The target is a Sigma-70-like protein from Dinghuibacter.

Target sequence: MPDGQLVALLVKGDFAAYGQLIRRHQLLINKLGFVLTGDRKRASELVVATLMVLWTEREKVKDTIPFPCYLLELIVRLHKRNPPYLSDN

Starting antibody Fv, with each chain numbered sequentially: VH: QVQLQQSGPEVVKPGASVKMSCKASGYTFTDYYMHWVRQKPGQGLDWIGYIDPEEGFFDYDEKFKGKATLTSDTSTSTAYMELSSLRSEDTAVYYCAREGEGYSEVLLLAYWGQGTLVTVSS VL: DIVMTQSPDSLAVSLGERVTMNCKSSQSLLLSDLNINFLAWYQQKPGQSPKLLIYWGSKRLSGVPDRFSGSGSGTDFTLTISSVQAEDVAVYYCQQYLSPYTFGGGTKLEIK

Folding the sequences together gives this model.
């Protein structure tokens, strides 16, 4: 099933389509997480956060760009919101 | 450091409206959703809704539709909640809360204001 | 709506005792592909705002003491305090964040 069909199902709350998108693109998003953070633990946390936001904001998913490009936009947005000097946790 | 400073307590009559503020500092206001939570005296927490200060999106829990109105002013980094048609059962502490910036705190209410007590008294 | 039910409503224990409190959701909160739950725990001490303790069902936020642990998956979750301290007097809330936000009714912890 093409990404576009899976995304249309995801937007409608189809949890199985969400799972298929995760499995299909997991190598890509794991690599992106590591490139952005340089650390395996931080990369894993960023990837999980990104996928949770993908689900909760599924109605906002852009269908005007390829899904891997949307994943890149989302993971970068979340990474930028966590600059080290602003965190005191 | 992130701070959410809420406006002072309000005492109002039934049927009135109140508008409270939550002034944010220590971060870029438009980067994070602002949530609102009610806590009635001696009771638990009720999520009211959120606003996205950047894009203007909002959502409310169903029981607060028509009761609460969420707005924000990006020039002052301030979120607002207006409660209308107040009744005695609306007496509560109202919190603003921001999601966390750490990856582990995304979607979670990590920063809380001190609360605004609203007392609806006949 | 996802209903969150906590038990017990309150409990009182001696210092140093192990306590458990339960949280049940009306729907599964499990993201099975990542084995992560959309469940958090908050602590609210008397006169204070809530404080986030546990995320993803089981992970402690940085700075939260080791005596706090979250467990469970799907619909049944537990918060455990291995050795209760005086500063742990609070109400504890679970929260789902799969379909916006719903809090449990809370469990009040008292000493003695």
């Amino acid at each position: 099933m093409p990404d576009g069909q899976l995304v249309a199902l995801l937007v409608k709350g189809d949890f199985a389509a969400y799972g298929q998108l995760i499995r299909r693109h997991q190598l890509l998003i794991n690599k992106l997480g590591f490139v952005l953070t340089g650390d395996r633990k931080r990369a894993s946390e960023l990837v999980v956060a990104t996928l949770m936001v993908l689900w909760t904001e599924r109605e906002k998913v852009k269908d005007t760009i390829p899904f891997p490009c949307y994943l890149l936009e989302l993971i970068v947005r979340l990474h930028k919101r966590n600059p080290p000097y602003l965190s005191d946790n | 450091q992130v701070q959410l400073q809420q406006s002072g307590p309000e005492v109002v009559k039934p049927g009135a409206s109140v508008k409270m503020s939550c002034k944010a500092s220590g971060y870029t206001f438009t980067d994070y959703y602002m949530h609102w939570v009610r806590q009635k005296p001696g009771q638990g927490l009720d999520w009211i809704g959120y606003i996205d200060p950047e894009e203007g999106f909002f959502d409310y829990d169903e029981k607060f539709k028509g009761k609460a109105t969420l707005t924000s002013d990006t020039s002052t980094s301030t979120a607002y909640m207006e409660l209308s048609s107040l009744r005695s059962e609306d007496t509560a502490v109202y919190y603003c809360a921001r999601e966390g910036e750490g990856y582990s705190e995304v979607l979670l209410l990590a920063y809380w204001g001190q609360g605004t007590l609203v007392t609806v008294s006949s | 709506d996802i209903v969150m039910t906590q038990s017990p409503d309150s409990l009182a224990v001696s210092l140093g005792e192990r306590v458990t409190m339960n949280c049940k959701s009306s729907q599964s909160l499990l993201l099975s592909d990542l084995n992560i739950n959309f469940l958090a725990w908050y602590q609210q001490k008397p006169g204070q705002s809530p404080k986030l303790l546990i995320y993803w069902g089981s992970k402690r936020l940085s700075g939260v003491p080791d005596r706090f642990s979250g467990s469970g998956s799907g619909t049944d979750f537990t918060l455990t305090i291995s050795s209760v301290q005086a500063e742990d007097v609070a109400v504890y809330y679970c929260q789902q964040y799969l379909s916006p936000y719903t809090f449990g009714g809370g469990t009040k912890l008292e000493i003695k």

All structures and effects of edits described here come from computational prediction, not from measurement.

In which direction do heavy G26R, heavy Y103N and light S62A together shift affinity for the target?

Prediction: Downward; affinity likely drops, and the starting design remains the baseline. Heavy Tyr103, in CDR-H3, lies against target Thr37, Arg42, Glu45, Leu46 and Asn82 and hydrogen-bonds to His79. The smaller asparagine bonds to target Asn82 and touches Ala49, but no longer reaches Thr37, Arg42 or His79. The other edited positions scarcely meet the target, so the missing ring is the likeliest cause.

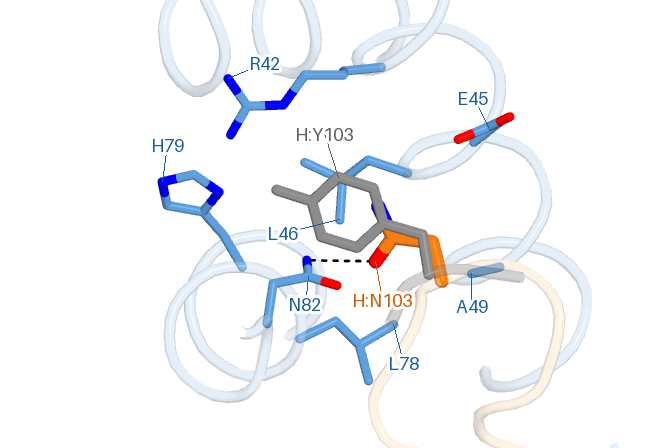
Heavy Y103N, with the old side chain gray, the new one orange, and target residues including Arg42, His79 and Asn82 blue. Each close-up shows one of several predicted models, with close polar atoms joined by dashes; the text goes by what most predictions agree on, which may be fewer bonds.

Is the mutant with heavy Y103D, heavy L107I and light L98I worse at binding than the baseline?

Prediction: Yes, it is expected to be far worse, and it is dropped. The mutant cannot be placed reliably on the target, so its contacts are unknown. Aspartate at heavy 103 would remove the ring and bring a negative charge near target Glu45, a plausible penalty, though the leucine edits may contribute.

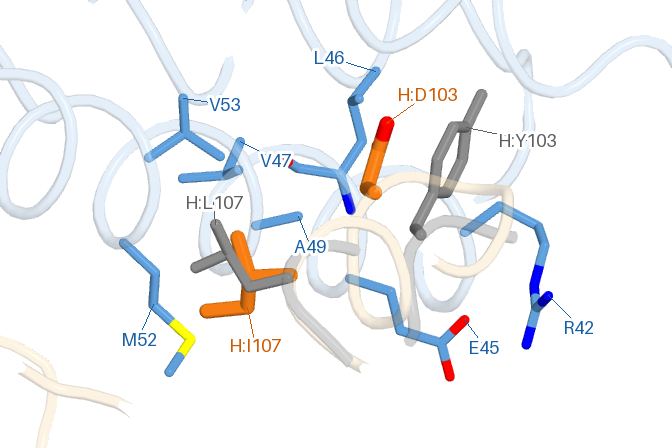
Heavy Y103D and L107I, laid onto the earlier design's pose, near target Glu45, Leu46, Met52 and Val53.

Is the mutant with heavy G100D, light L30G and light L31W predicted to be the better binder?

Prediction: No, it is predicted far worse, and the baseline stays. No dependable binding arrangement emerges. Light Leu31, in CDR-L1, normally rests against target Tyr18, where tryptophan may be too bulky. Removing a glycine from CDR-H3 and adding one to CDR-L1 could also reshape both loops.

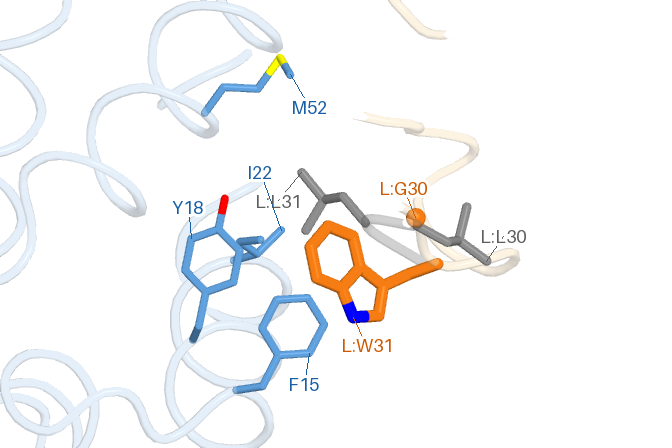
Light L31W and L30G, laid onto the earlier design's pose, near target Phe15, Tyr18 and Ile22.

Is binding lost with heavy D31E, heavy Y103L and light L98R?

Prediction: Yes, modelled binding declines sharply, and the edits are discarded. The complex is again too uncertain to read. Leucine cannot supply the hydrogen bond from heavy Tyr103 to target His79, while arginine puts a charge where light Leu98 meets target Trp55. Either could matter.

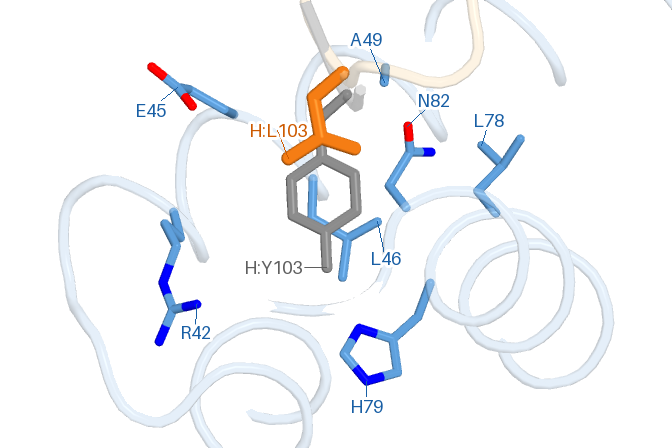
Heavy Y103L among target Arg42, Glu45, Leu46 and His79.

Would heavy Y33D with heavy L107I be a gain or a loss for binding?

Prediction: Neither one; computed binding is similar, so the baseline stands. Heavy Ile107 keeps leucine's contacts with target Met52, Val53 and Thr56. In CDR-H1, heavy Asp33 trades tyrosine's hydrogen bonds to target Glu57 and Lys60 for a salt bridge to Lys60. It also sits near the like-charged Glu57, so attraction and repulsion may cancel.

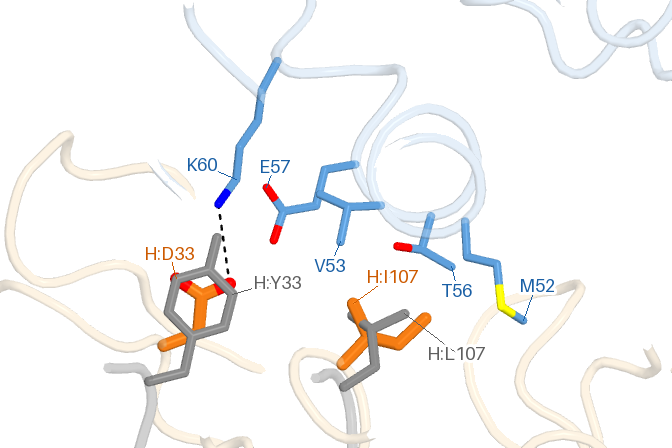
Heavy L107I and Y33D beside target Met52, Val53, Glu57 and Lys60.

Which way does affinity move with heavy D31Y, Y32F and V106T?

Prediction: Upward; affinity likely rises, and this mutant becomes the baseline. Heavy Tyr31 keeps the backbone hydrogen bond to target Arg81 and now also lies against that residue, a pairing that suits aromatic rings. Heavy Phe32 still touches Arg81 but loses its hydrogen bond. Heavy Thr106 keeps target Leu78 and releases Ala49. The added packing around Arg81 plausibly outweighs these losses, though no edit is tested alone.

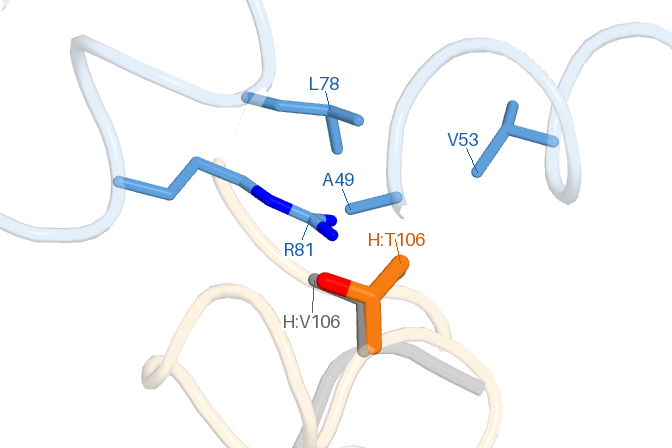
Heavy V106T near target Ala49, Val53, Leu78 and Arg81.

Does the mutant with heavy L107N, light D33Q and light S99N bind worse than this baseline?

Prediction: No, they are expected to be comparable, and the baseline is retained. Heavy Asn107 hydrogen-bonds to target Thr56 but gives up the nonpolar Met52 and Val53. Light Gln33 exchanges a salt bridge with target Arg23 for a bond to the Phe15 backbone and contact with Tyr18. Light Asn99 bonds to target Arg58. Light-chain gains may offset a heavy-chain loss.

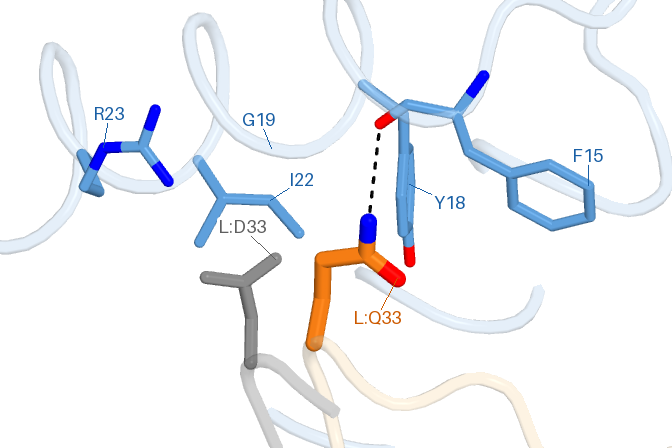
Light D33Q beside target Phe15, Tyr18 and Arg23.

Are heavy Y31W, G102Y and L107Y predicted to make a better binder?

Prediction: No, a far worse one is predicted, and it is set aside. Heavy Tyr107 bonds to target Glu57 but leaves Met52. Light Tyr97 also loses Met52, and heavy Thr106 loses target Leu78. Heavy Trp31 still holds target Arg81, and heavy Tyr102 only grazes the target, which suggests that the ring at 107 unsettles the surrounding fit.

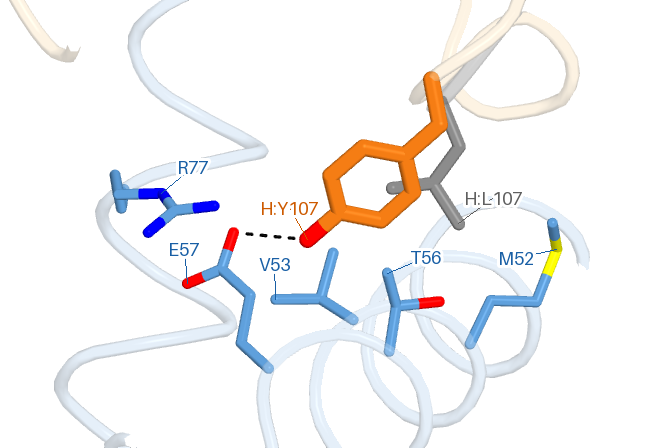
Heavy L107Y with target Met52, Val53, Thr56 and Glu57.

Is binding lost with heavy Y50W, light I36T and light Y97M?

Prediction: Yes, predicted binding declines, and the baseline holds. Heavy Trp50 touches target Lys60 without tyrosine's hydrogen bond. The smaller, more polar light Thr36 keeps target Met52 but loses Val48, and light Met97 leaves Met52 altogether. Thinner cover over this hydrophobic stretch of helix is a reasonable explanation.

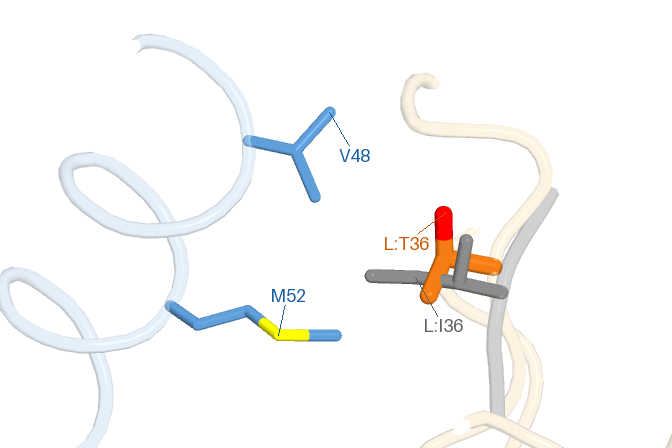
Light I36T next to target Val48 and Met52.

Would heavy F32Q with light L34K be a gain or a loss for binding?

Prediction: Neither; modelled affinity is about the same, and neither edit is kept. Heavy Gln32 replaces ring contact with hydrogen bonds to target Arg81. Light Lys34 touches target Val48 and Leu51 as leucine does, presumably through the hydrocarbon part of its long side chain.

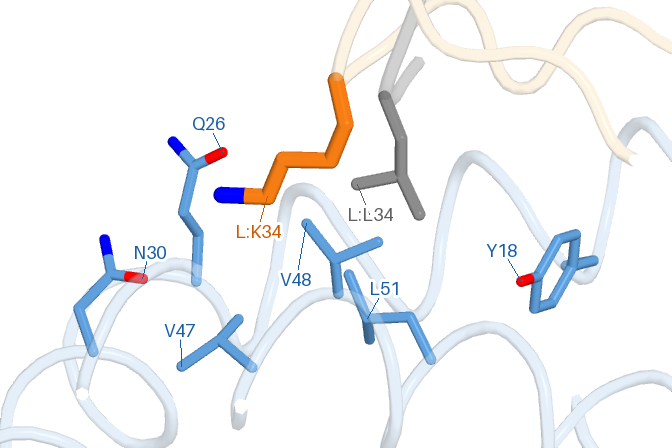
Light L34K near target Tyr18, Val48 and Leu51.

In which direction do heavy F32Y and L107F shift affinity?

Prediction: Downward; affinity likely drops steeply, and the baseline is unchanged. Heavy Tyr32 restores the starting residue and its bond to the backbone of target Arg81. Heavy Phe107 loses target Met52, as do light Ile36 and Trp56. This echoes the tyrosine mutant: an aromatic ring at heavy 107 seems to pry the light chain away from Met52.

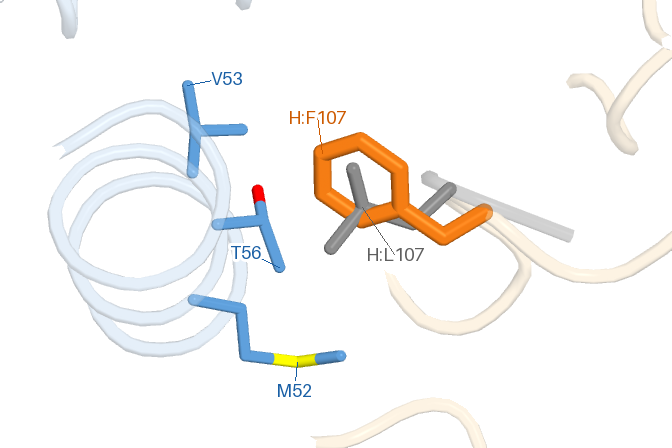
Heavy L107F with target Met52, Val53 and Thr56.

Is the mutant with heavy T106V and light L30F worse at binding than the baseline?

Prediction: No, it is computed to be better, and both edits carry forward. Heavy Val106 swaps a hydroxyl for a methyl group and regains target Ala49 alongside Leu78, both nonpolar. Light Phe30 makes no lasting contact, but nearby light Leu31 and Leu34 gain target Trp55 and Met52, respectively, so it may help by positioning CDR-L1. The two effects cannot be separated.

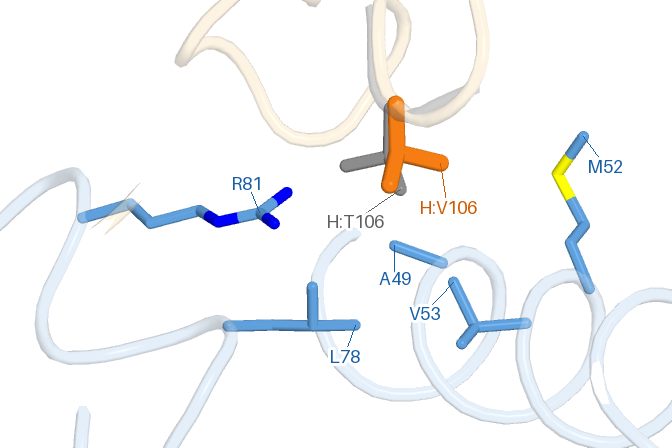
Heavy T106V among target Ala49, Met52, Val53 and Leu78.

Is the mutant with heavy Y31E, heavy Y33F and light L31V predicted to be the better binder?

Prediction: No, it is predicted far worse and goes no further. Heavy Glu31 merely brushes target Arg81, whereas tyrosine engages Lys80 and Arg81. Heavy Phe33 lacks the hydroxyl for bonding to target Glu57 and Arg77. The shorter light Val31 loses target Trp55 and hardly reaches Phe15 and Tyr18. These losses probably add up.

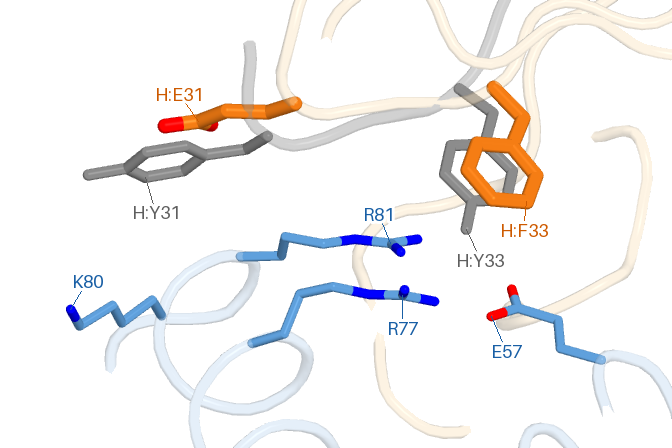
Heavy Y33F and Y31E beside target Glu57, Arg77, Lys80 and Arg81.

Is binding lost with heavy F57Y, light F38L and light L98N?

Prediction: No, it is expected to hold about level, and the baseline stays. Heavy Tyr57 loses target Lys60, while light Leu38 keeps target Met52 but not Thr56. Light Asn98 exchanges nonpolar contact with target Trp55 for a side-chain hydrogen bond, and its backbone bonds to target Arg58. The new polar contacts may balance the lost packing.

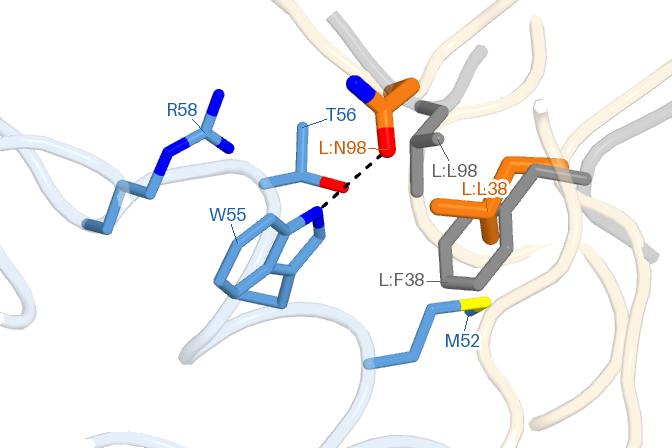
Light L98N and F38L with target Met52, Trp55, Thr56 and Arg58.

Would heavy S104N, light D33Q and light S99N be a gain or a loss for binding?

Prediction: A gain in predicted affinity, and all three edits are kept. Heavy Asn104 touches and hydrogen-bonds to target Glu45, where serine has no lasting contact. Light Gln33 again gives up target Arg23 for the Phe15 backbone, and light Asn99 bonds to target Arg58. The same light-chain pair brings no improvement alongside heavy L107N, so the benefit may come from Asn104, from keeping Leu107, or from both.

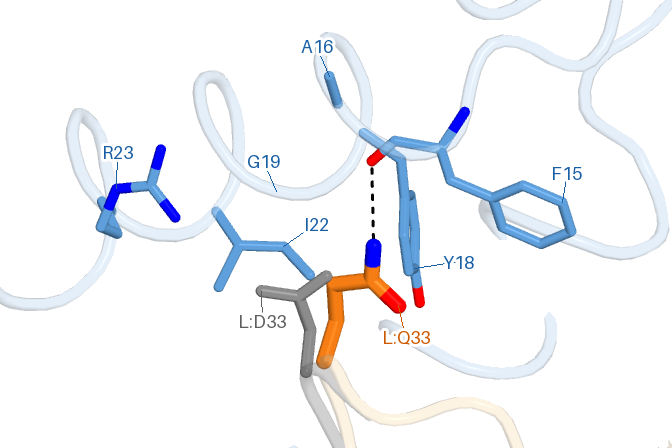
Light D33Q with target Phe15, Ala16, Tyr18 and Arg23.

This last mutant is the best design overall, predicted to bind far better than the start. It carries heavy D31Y, Y32F and S104N with light L30F, D33Q and S99N.

Final sequence: VH: QVQLQQSGPEVVKPGASVKMSCKASGYTFTYFYMHWVRQKPGQGLDWIGYIDPEEGFFDYDEKFKGKATLTSDTSTSTAYMELSSLRSEDTAVYYCAREGEGYNEVLLLAYWGQGTLVTVSS VL: DIVMTQSPDSLAVSLGERVTMNCKSSQSLFLSQLNINFLAWYQQKPGQSPKLLIYWGSKRLSGVPDRFSGSGSGTDFTLTISSVQAEDVAVYYCQQYLNPYTFGGGTKLEIK

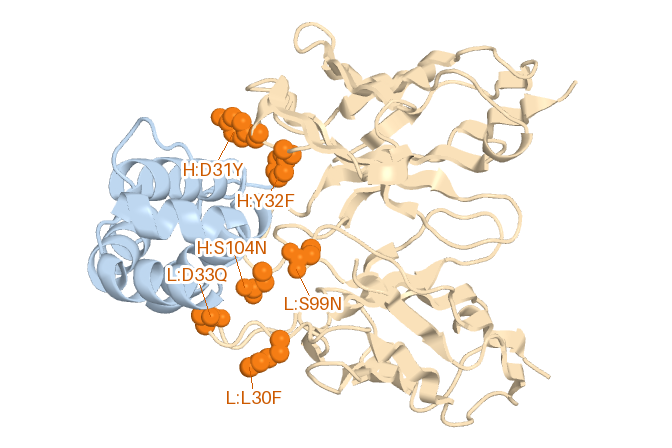
The final complex, with the target pale blue, the binder pale orange and side chains that differ from the start as orange spheres.

The predictions favor a hydrophobic center around target Met52, formed by heavy Val106 and Leu107 with light Leu34, Ile36, Phe38, Trp56 and Tyr97. Heavy 107 suits a medium-sized side chain, and light 31 suits leucine against target Phe15, Tyr18 and Trp55. Tyrosines at heavy 31, 33 and 103 combine packing and hydrogen bonds along the target's charged surfaces. Neutral amides at heavy 104, light 33 and light 99 are favored as a group, while heavy 32 and light 34 appear tolerant of polar replacements.

Because the edits come in combinations, the cautions are inferences. The predictions argue against replacing heavy Tyr103, putting an aromatic ring at heavy 107, enlarging or shrinking light Leu31, and stripping nonpolar cover from target Val48 and Met52 together.